Mutating a minibinder against NT5C

The target is the 5' nucleotidase deoxy (pyrimidine) cytosolic type C protein (NT5C) from the Terrabacteria group.

Target sequence: MKDLYIDFDGVIYNSIDVSYKMAEEENINKDYESYYQFFKNLDWCGVLEESEEINDAFNCIQKIIDSSKFNVFILTHVVSLKEAELKVELVRKHIKNITIIPVPKRLSKAEMVKVKDAILVDDYPENLREWKKAGGIGVRFDLDMDGKGFPVIDKLDELIEMF

Starting binder sequence: SAEELAEELKDLLEDMLEYEELEEDAERLLKELEEVVETASEDELEEKVKNIMKRAMGVVAIKFFGVNISHFKGFKMEGGIFYYSNN

In silico complex, binder last:
């Protein structure tokens, strides 16, 4: 069975759009330190409440698990421990016994796990480039079907027939 | 910068202190971070801080979220302490 890693933000929940909209509404100075302090202190409970599930993502993940083709993981960048805790809690309300791996934002996802021949589904092209460089297979999740040079999907259960 | 990375790692380790499961590991890693910041050369600082950061998040994932240690690249446990090896 191949290892399949699924991003959270912009793939399962539109949380990246919601969190950046909140930064704009608070008129955050556009420098690294100001954004770091904002995201470190961000109310992730509020972010997740304002966010929406993308394209039936949890049901699609359950179908992927039930296919028995993959070892399925969620691999998500986090800035704070509270962010990680809330994402894990949310995912486990929908999918029993899935492994969820938080990664500090300063580290590449490819630095944390065994990447060779594993699949990453992510909406951010730089994450996919780093994954591919480490010997993995990148798939871009994008609602407008723009792959940025990677195989692309707009609904997660498409993975079942792709591999 | 390496200094910014060290400050962000300190924030993570301080957050970990609030959880009984993570407290002892966080205290150990904070002490190690302090020693690295005081003694590492400019050329070594970023790599050493990243090593501690990987171990900190490894502890969180394994002890707090139940992730199997075998999924992490280069991690070992000896004597109750997580290590990172470049292998």
């Amino acid at each position: 069975m191949k290892d399949l890693y699924i991003d959270f933000d912009g793939v399962i929940y539109n949380s990246i759009d919601v969190s950046y909209k909140m930064a704009e509404e608070e008129n955050i100075n556009k420098d690294y330190e100001s954004y770091y302090q904002f995201f470190k202190n961000l109310d992730w409970c509020g972010v997740l409440e304002e966010s929406e599930e993308i394209n039936d993502a949890f049901n699609c993940i359950q179908k992927i698990i039930d296919s028995s083709k993959f070892n399925v993981f969620i691999l998500t960048h986090v800035v704070s421990l509270k962010e990680a805790e809330l994402k894990v809690e949310l995912v486990r309300k929908h999918i029993k016994n899935i492994t969820i791996i938080p990664v500090p934002k300063r580290l590449s996802k490819a630095e944390m796990v065994k990447v060779k021949d594993a699949i990453l589904v992510d909406d951010y092209p730089e994450n996919l480039r780093e994954w591919k460089k480490a010997g993995g297979i990148g798939v871009r999740f994008d609602l407008d079907m723009d792959g940025k040079g990677f195989p692309v999907i707009d609904k997660l259960d498409e993975l079942i027939e792709m591999f | 910068s390496a200094e910014e990375l060290a400050e962000e790692l300190k924030d993570l380790l301080e957050d970990m202190l609030e959880y009984e499961e993570l407290e002892e590991d966080a205290e150990r890693l904070l002490k190690e971070l302090e020693e690295v910041v005081e003694t590492a050369s400019e050329d070594e600082l970023e790599e050493k801080v990243k090593n501690i950061m990987k171990r900190a998040m490894g502890v969180v994932a394994i002890k707090f979220f139940g992730v199997n240690i075998s999924h992490f690249k280069g991690f070992k446990m000896e004597g109750g302490i997580f290590y990172y090896s470049n292998n």

The structures here are computed rather than measured, so every effect on binding is a prediction.

What does L5F+E8K+F65L do to the starting binder?

Result: It is predicted to diminish binding sharply, so the start remains the incumbent. Phe5 and Leu65 keep their predecessors' contacts, but Lys8 trades a salt bridge with target Arg106 and a hydrogen bond to target Tyr32 for a bridge with target Glu33. A positive charge beside the arginine may be costly, though no mutation is tested alone.

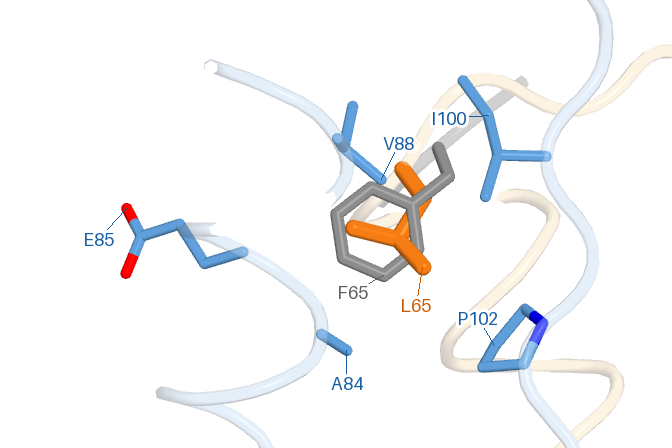
F65L near target Ala84, Glu85, Val88 and Pro102, with the old side chain gray, the new one orange and target residues blue. In every panel, a dashed line is a polar contact in that particular model; the description keeps to bonds found in a majority of the models.

Does K73N, in a binder loop, make a difference?

Result: Predicted binding is essentially unchanged. Asn73 loses a hydrogen bond to the backbone of target Ala110 but keeps the backbone pairing with target Met112, which needs no lysine side chain.

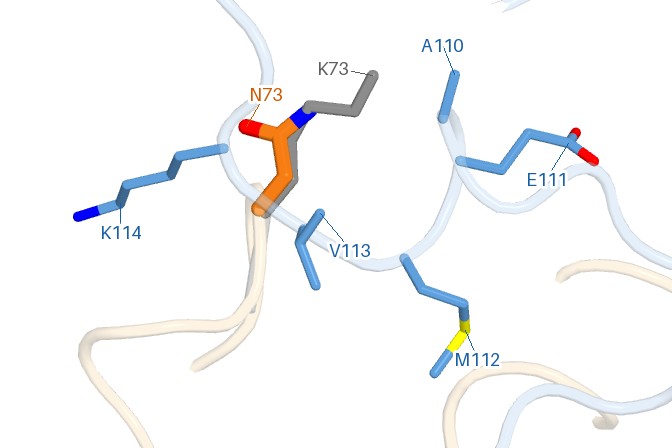
K73N beside target residues Ala110 through Lys114.

How does E8V+K50R+F65K fare?

Result: The predicted effect is neutral, and the incumbent stays. Lys65 gives up the phenylalanine's place against target Ala84, Glu85, Val88 and Pro102, while Val8 cannot bridge to target Arg106. Arg50 adds a salt bridge with target Glu111, and the binder shifts position, so new contacts may offset the losses.

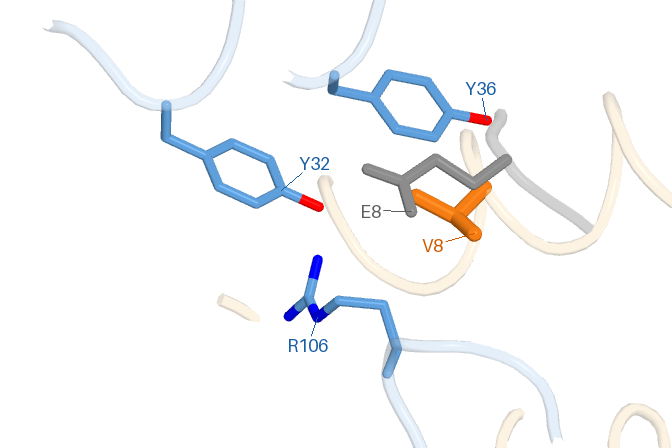
E8V with target Tyr32, Tyr36 and Arg106.

What about E4I, in the binder's first helix?

Result: The calculation has no real preference. A salt bridge with target Arg106 gives way to nonpolar contact with target Tyr32, apparently an even trade.

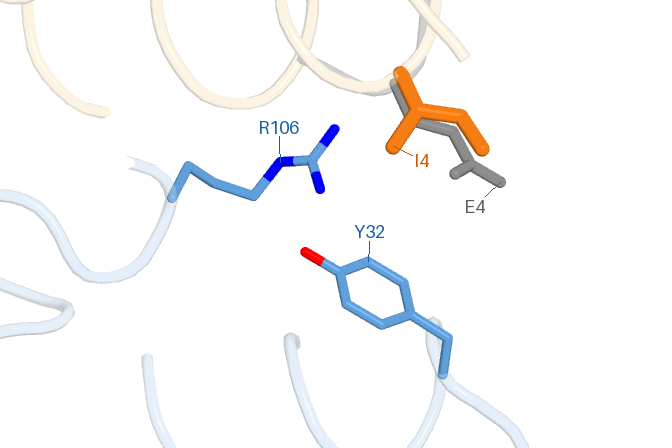
E4I with target Tyr32 and Arg106.

Next door, does L5I matter?

Result: It is expected neither to help nor to hurt. Isoleucine, similar to leucine in size and greasiness, rests against the same target residue, Arg106.

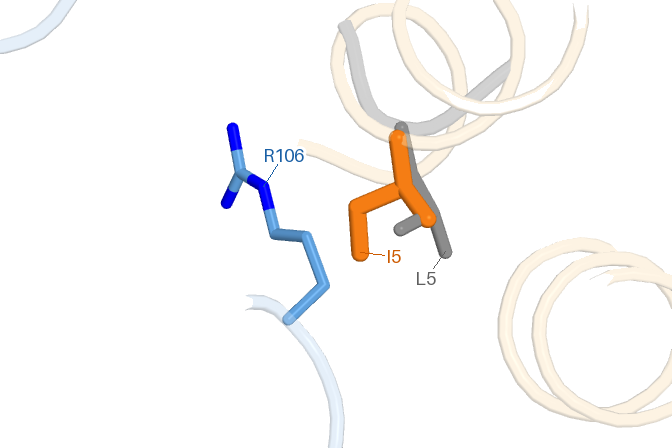
L5I beside target Arg106.

What happens with K54F, in the binder's third helix?

Result: Predicted binding holds steady. Phe54 still touches target Met112 but loses target Leu107 and the salt bridge with target Glu111, suggesting that this bridge is dispensable.

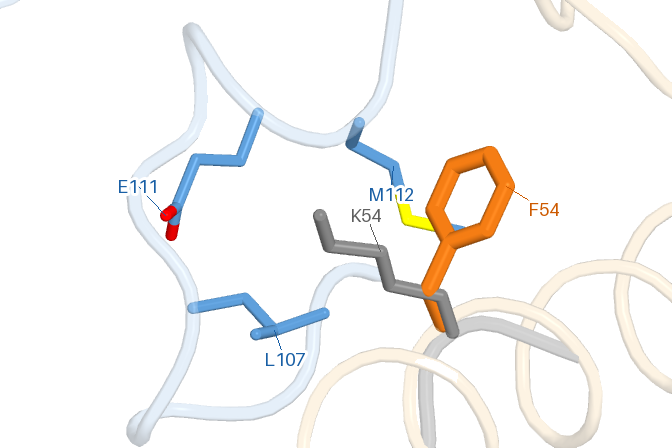
K54F with target Leu107, Glu111 and Met112.

How does the candidate D15E+K50R+K73P compare?

Result: It is computed to be level with the incumbent and is not kept. Glu15 hydrogen bonds to the target backbone at Leu81 and Lys82, and Arg50 pairs with target Glu111. Pro73, lacking an amide hydrogen, loses the backbone bond to target Met112, while binder Ser70 and His71 lose their bonds to target Lys114. Gains and losses may cancel.

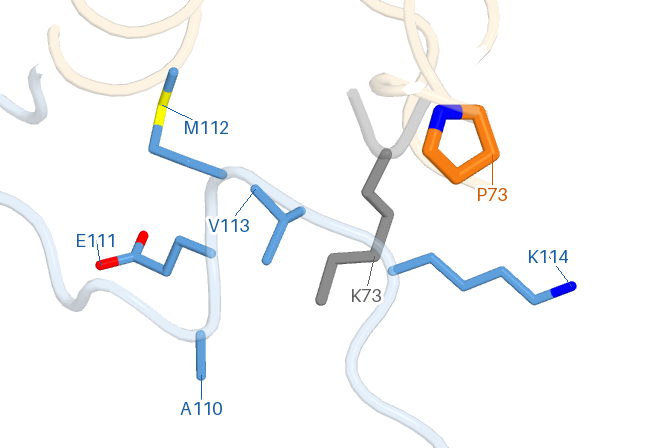
K73P alongside target residues Ala110 through Lys114.

What does M16Y do in the binder's first helix?

Result: This candidate is predicted to bind more weakly. Methionine only grazes target Leu81, whereas tyrosine leans on it. Elsewhere, binder His71 loses its backbone bond to target Lys114, but the contacts do not clearly explain the decline.

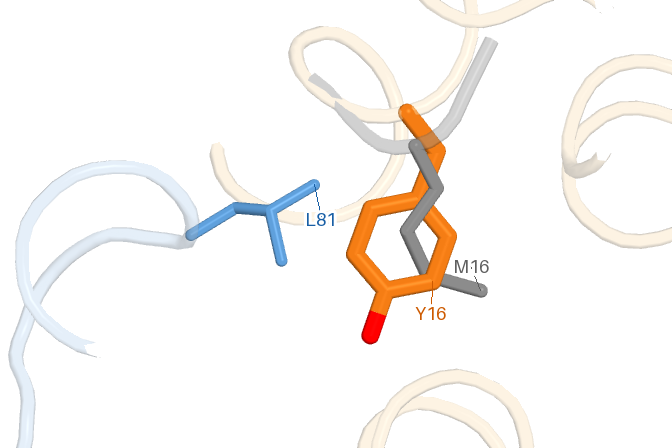
M16Y beside target Leu81.

And M53Q, in the binder's third helix?

Result: The predicted effect is negative. Met53 lies against target Pro104, Arg106 and Leu107, and glutamine loses touch with the arginine. A polar amide probably suits this largely nonpolar patch less well than methionine does.

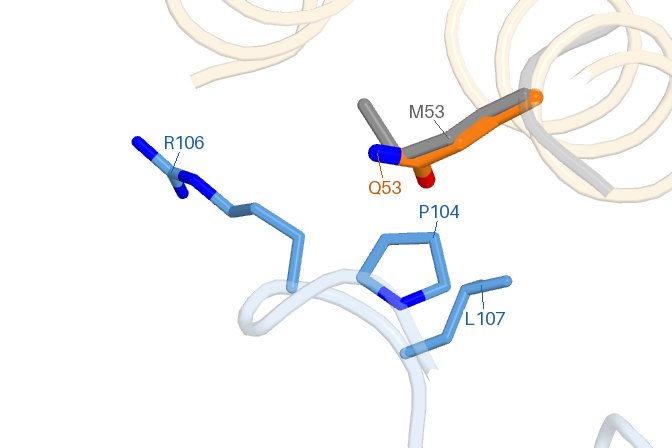
M53Q with target Pro104, Arg106 and Leu107.

What comes of exchanging aromatics in a binder loop with Y19W?

Result: The mutation is expected to hurt. Tryptophan touches target Leu81 and Glu85 but lacks the tyrosine's hydrogen bond to the glutamate. The hydroxyl seems to be worth more here than a larger ring.

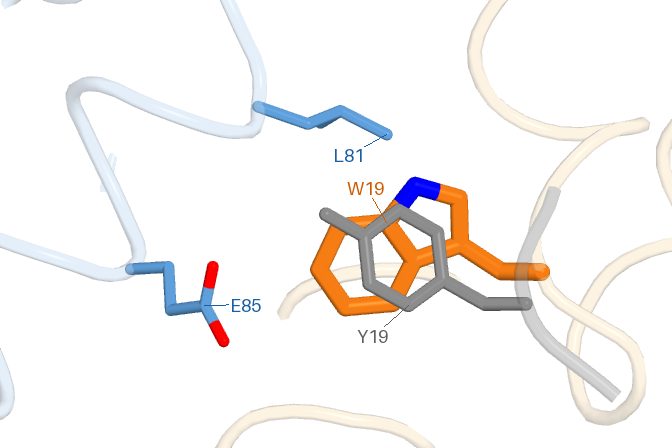
Y19W with target Leu81 and Glu85.

How does the third helix take K54R+A61F+F65Y?

Result: The combination is strongly disfavored by the calculation. Arg54 retains the bridge with target Glu111. Phe61 spreads over target Ile101, Pro102 and Met112, while Tyr65 loses target Ala84 and Pro102, and binder Met57 parts from target Met112. The added bulk may crowd its neighbors, though the blame cannot be assigned to one mutation.

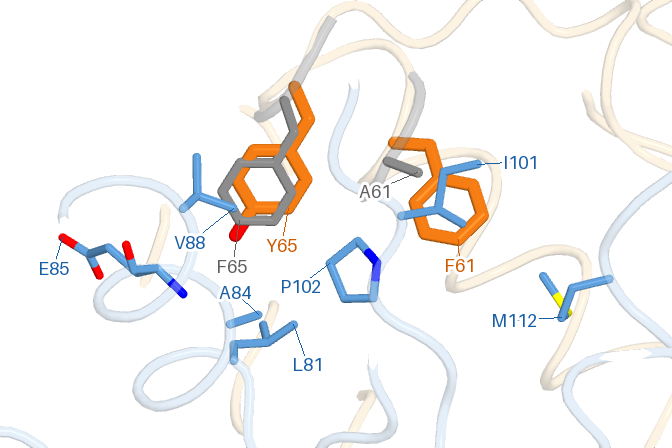
F65Y and A61F among target Ala84, Glu85, Val88, Ile101, Pro102 and Met112.

Does removing a charge with E4Q change anything?

Result: Little change is predicted. Like isoleucine before it, Gln4 forgoes the bridge with target Arg106 and settles against target Tyr32, so this position looks tolerant.

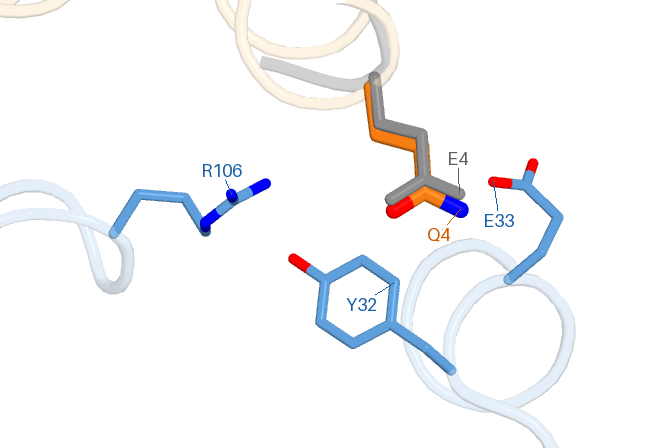
E4Q with target Tyr32, Glu33 and Arg106.

Where does K50E+A61V+V67M land?

Result: It is predicted to diminish binding. Glu50 puts a negative charge near target Glu111, Val61 presses on target Pro102, and Met67, in a loop, exchanges target Ile101 for Val88 and Ile100. Repulsion or altered packing could be responsible, and this candidate cannot separate them.

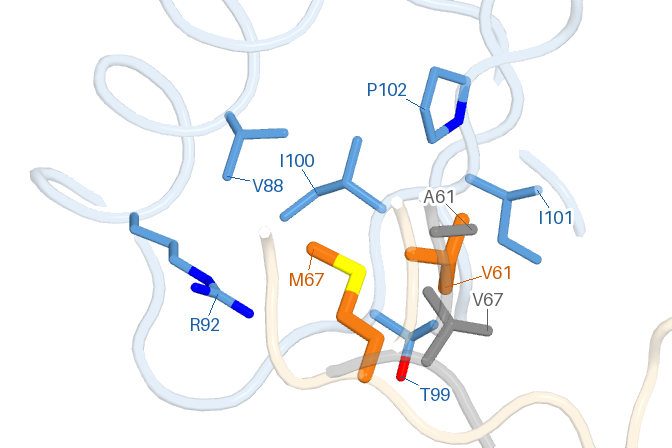
V67M and A61V with target Val88, Arg92 and Thr99 through Pro102.

What does F64K do in the binder's third helix?

Result: It is predicted to boost binding, and this candidate becomes the incumbent. Phe64 only brushes target Leu81 and Glu85, whereas lysine forms a salt bridge with that glutamate, plausibly a better use of a position facing an acid. Binder Leu12 and Met16 also close in on target Leu81.

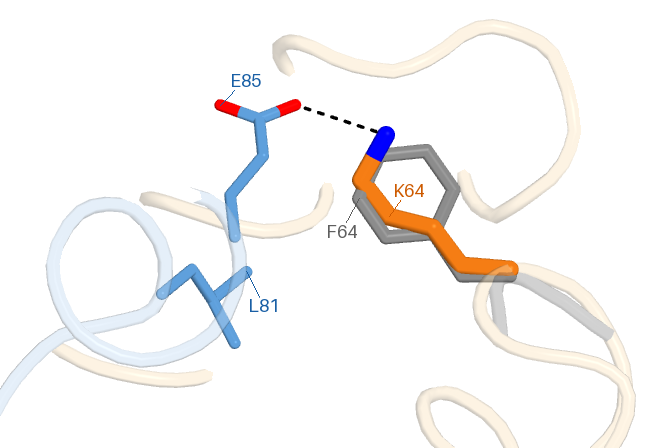
F64K with target Leu81 and Glu85.

With Lys64 in place, what is the effect of D15E+A61N+F72L?

Result: The candidate is predicted to bind more tightly, and all three mutations carry forward. The longer Glu15 reaches the target backbone at Leu81 and Lys82, while Asn61 touches target Ile101 and hydrogen bonds to the backbone of target Pro102. In the loop, Leu72 has only a light hold on target Ile101 and Met112, where phenylalanine sat firmly. The new hydrogen bonds may outweigh that loss, but the credit belongs to the set.

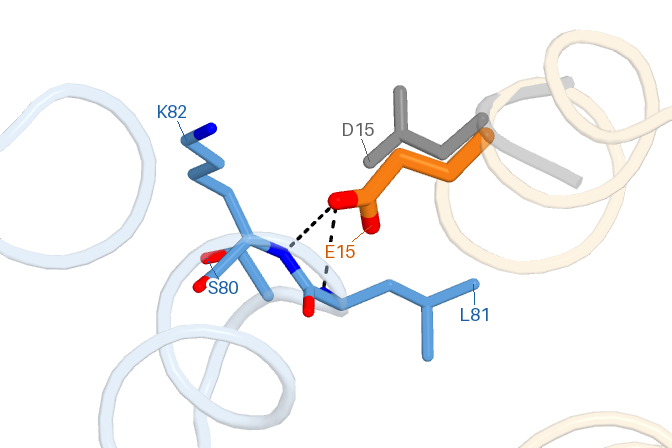
D15E with target Ser80, Leu81 and Lys82.

How does E4Q+R55E+N61L compare with this new incumbent?

Result: The calculation rates them about equal, so the incumbent stays. Leu61 keeps contact with target Ile101 and Pro102 without the hydrogen bond. Gln4 loses the bridge with target Arg106 but turns a like-charge encounter with target Glu33 into a hydrogen bond, perhaps compensating. Binder position 55 makes no lasting contact either way.

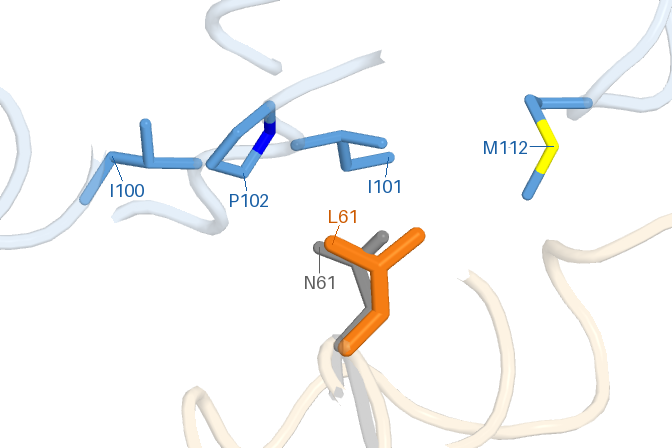
N61L with target Ile100, Ile101, Pro102 and Met112.

What about K50E+K64R+K73I?

Result: No clear change in binding is predicted, and the set is dropped. Arg64 preserves the salt bridge with target Glu85, and Ile73 keeps the backbone pairing with target Met112 while touching more of its neighbors. Glu50 again sits near target Glu111, so that repulsion seems either mild or offset here.

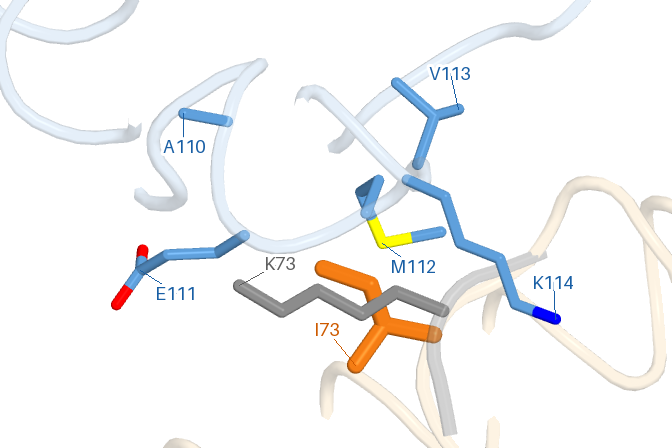
K73I beside target residues Ala110 through Lys114.

What does E8M do in the binder's first helix?

Result: The predicted effect is neutral, leaving the incumbent in place. Methionine gives up the polar bonds to target Tyr32 and Arg106 but reaches target Val79, Pro104 and Lys105. Broader packing may stand in for the lost bonds.

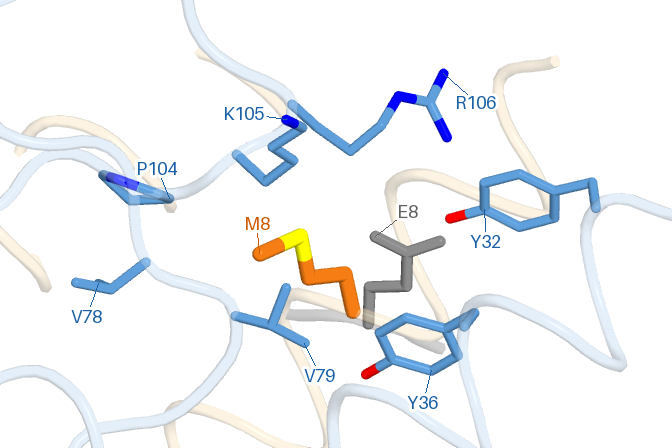
E8M with target Tyr32, Tyr36, Val79, Pro104, Lys105 and Arg106.

The best design overall carries D15E+A61N+F64K+F72L. It is predicted to bind much more tightly than the start, and its interface is modeled with confidence.

Final binder sequence: SAEELAEELKDLLEEMLEYEELEEDAERLLKELEEVVETASEDELEEKVKNIMKRAMGVVNIKKFGVNISHLKGFKMEGGIFYYSNN

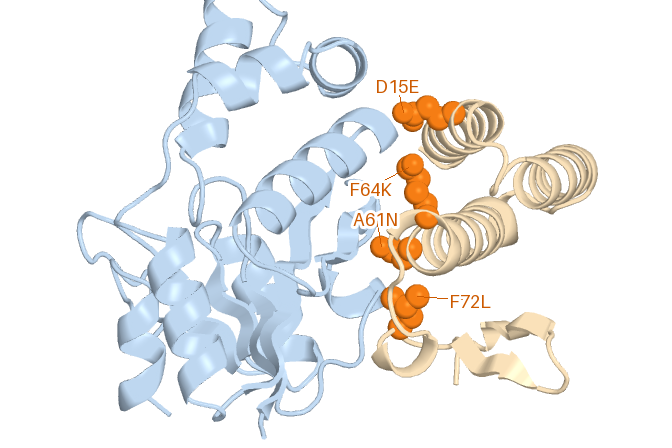
The final complex, with the target pale blue, the binder pale orange and the side chains of D15E+A61N+F64K+F72L as orange spheres.

So what does NT5C want from a binder? The predictions favor a largely nonpolar face on the third helix: Met53 against target Pro104 and Leu107, Met57 against target Pro102 and Met112, and Phe65 against target Ala84 and Val88. Binder Leu12, Tyr19 and Val60 gather around target Leu81.

Around that core, they favor well-placed polar groups. The clearest is a positive side chain at binder position 64 facing target Glu85, which also hydrogen bonds to binder Tyr19. Glu15 and Asn61, both bonding to the target backbone, are favored as a set with Leu72. Binder positions 4 and 73 accept varied chemistry, and positions 8 and 54 can trade their salt bridges for nonpolar side chains.

The calculations argue against glutamine at binder position 53, tryptophan at 19 and tyrosine at 16. The largest predicted losses come from combinations, one including a charge reversal at position 8 and the other added bulk at 61. Both also replace binder Phe65, although another candidate loses that ring at no net cost, so the warning applies to those combinations as a whole.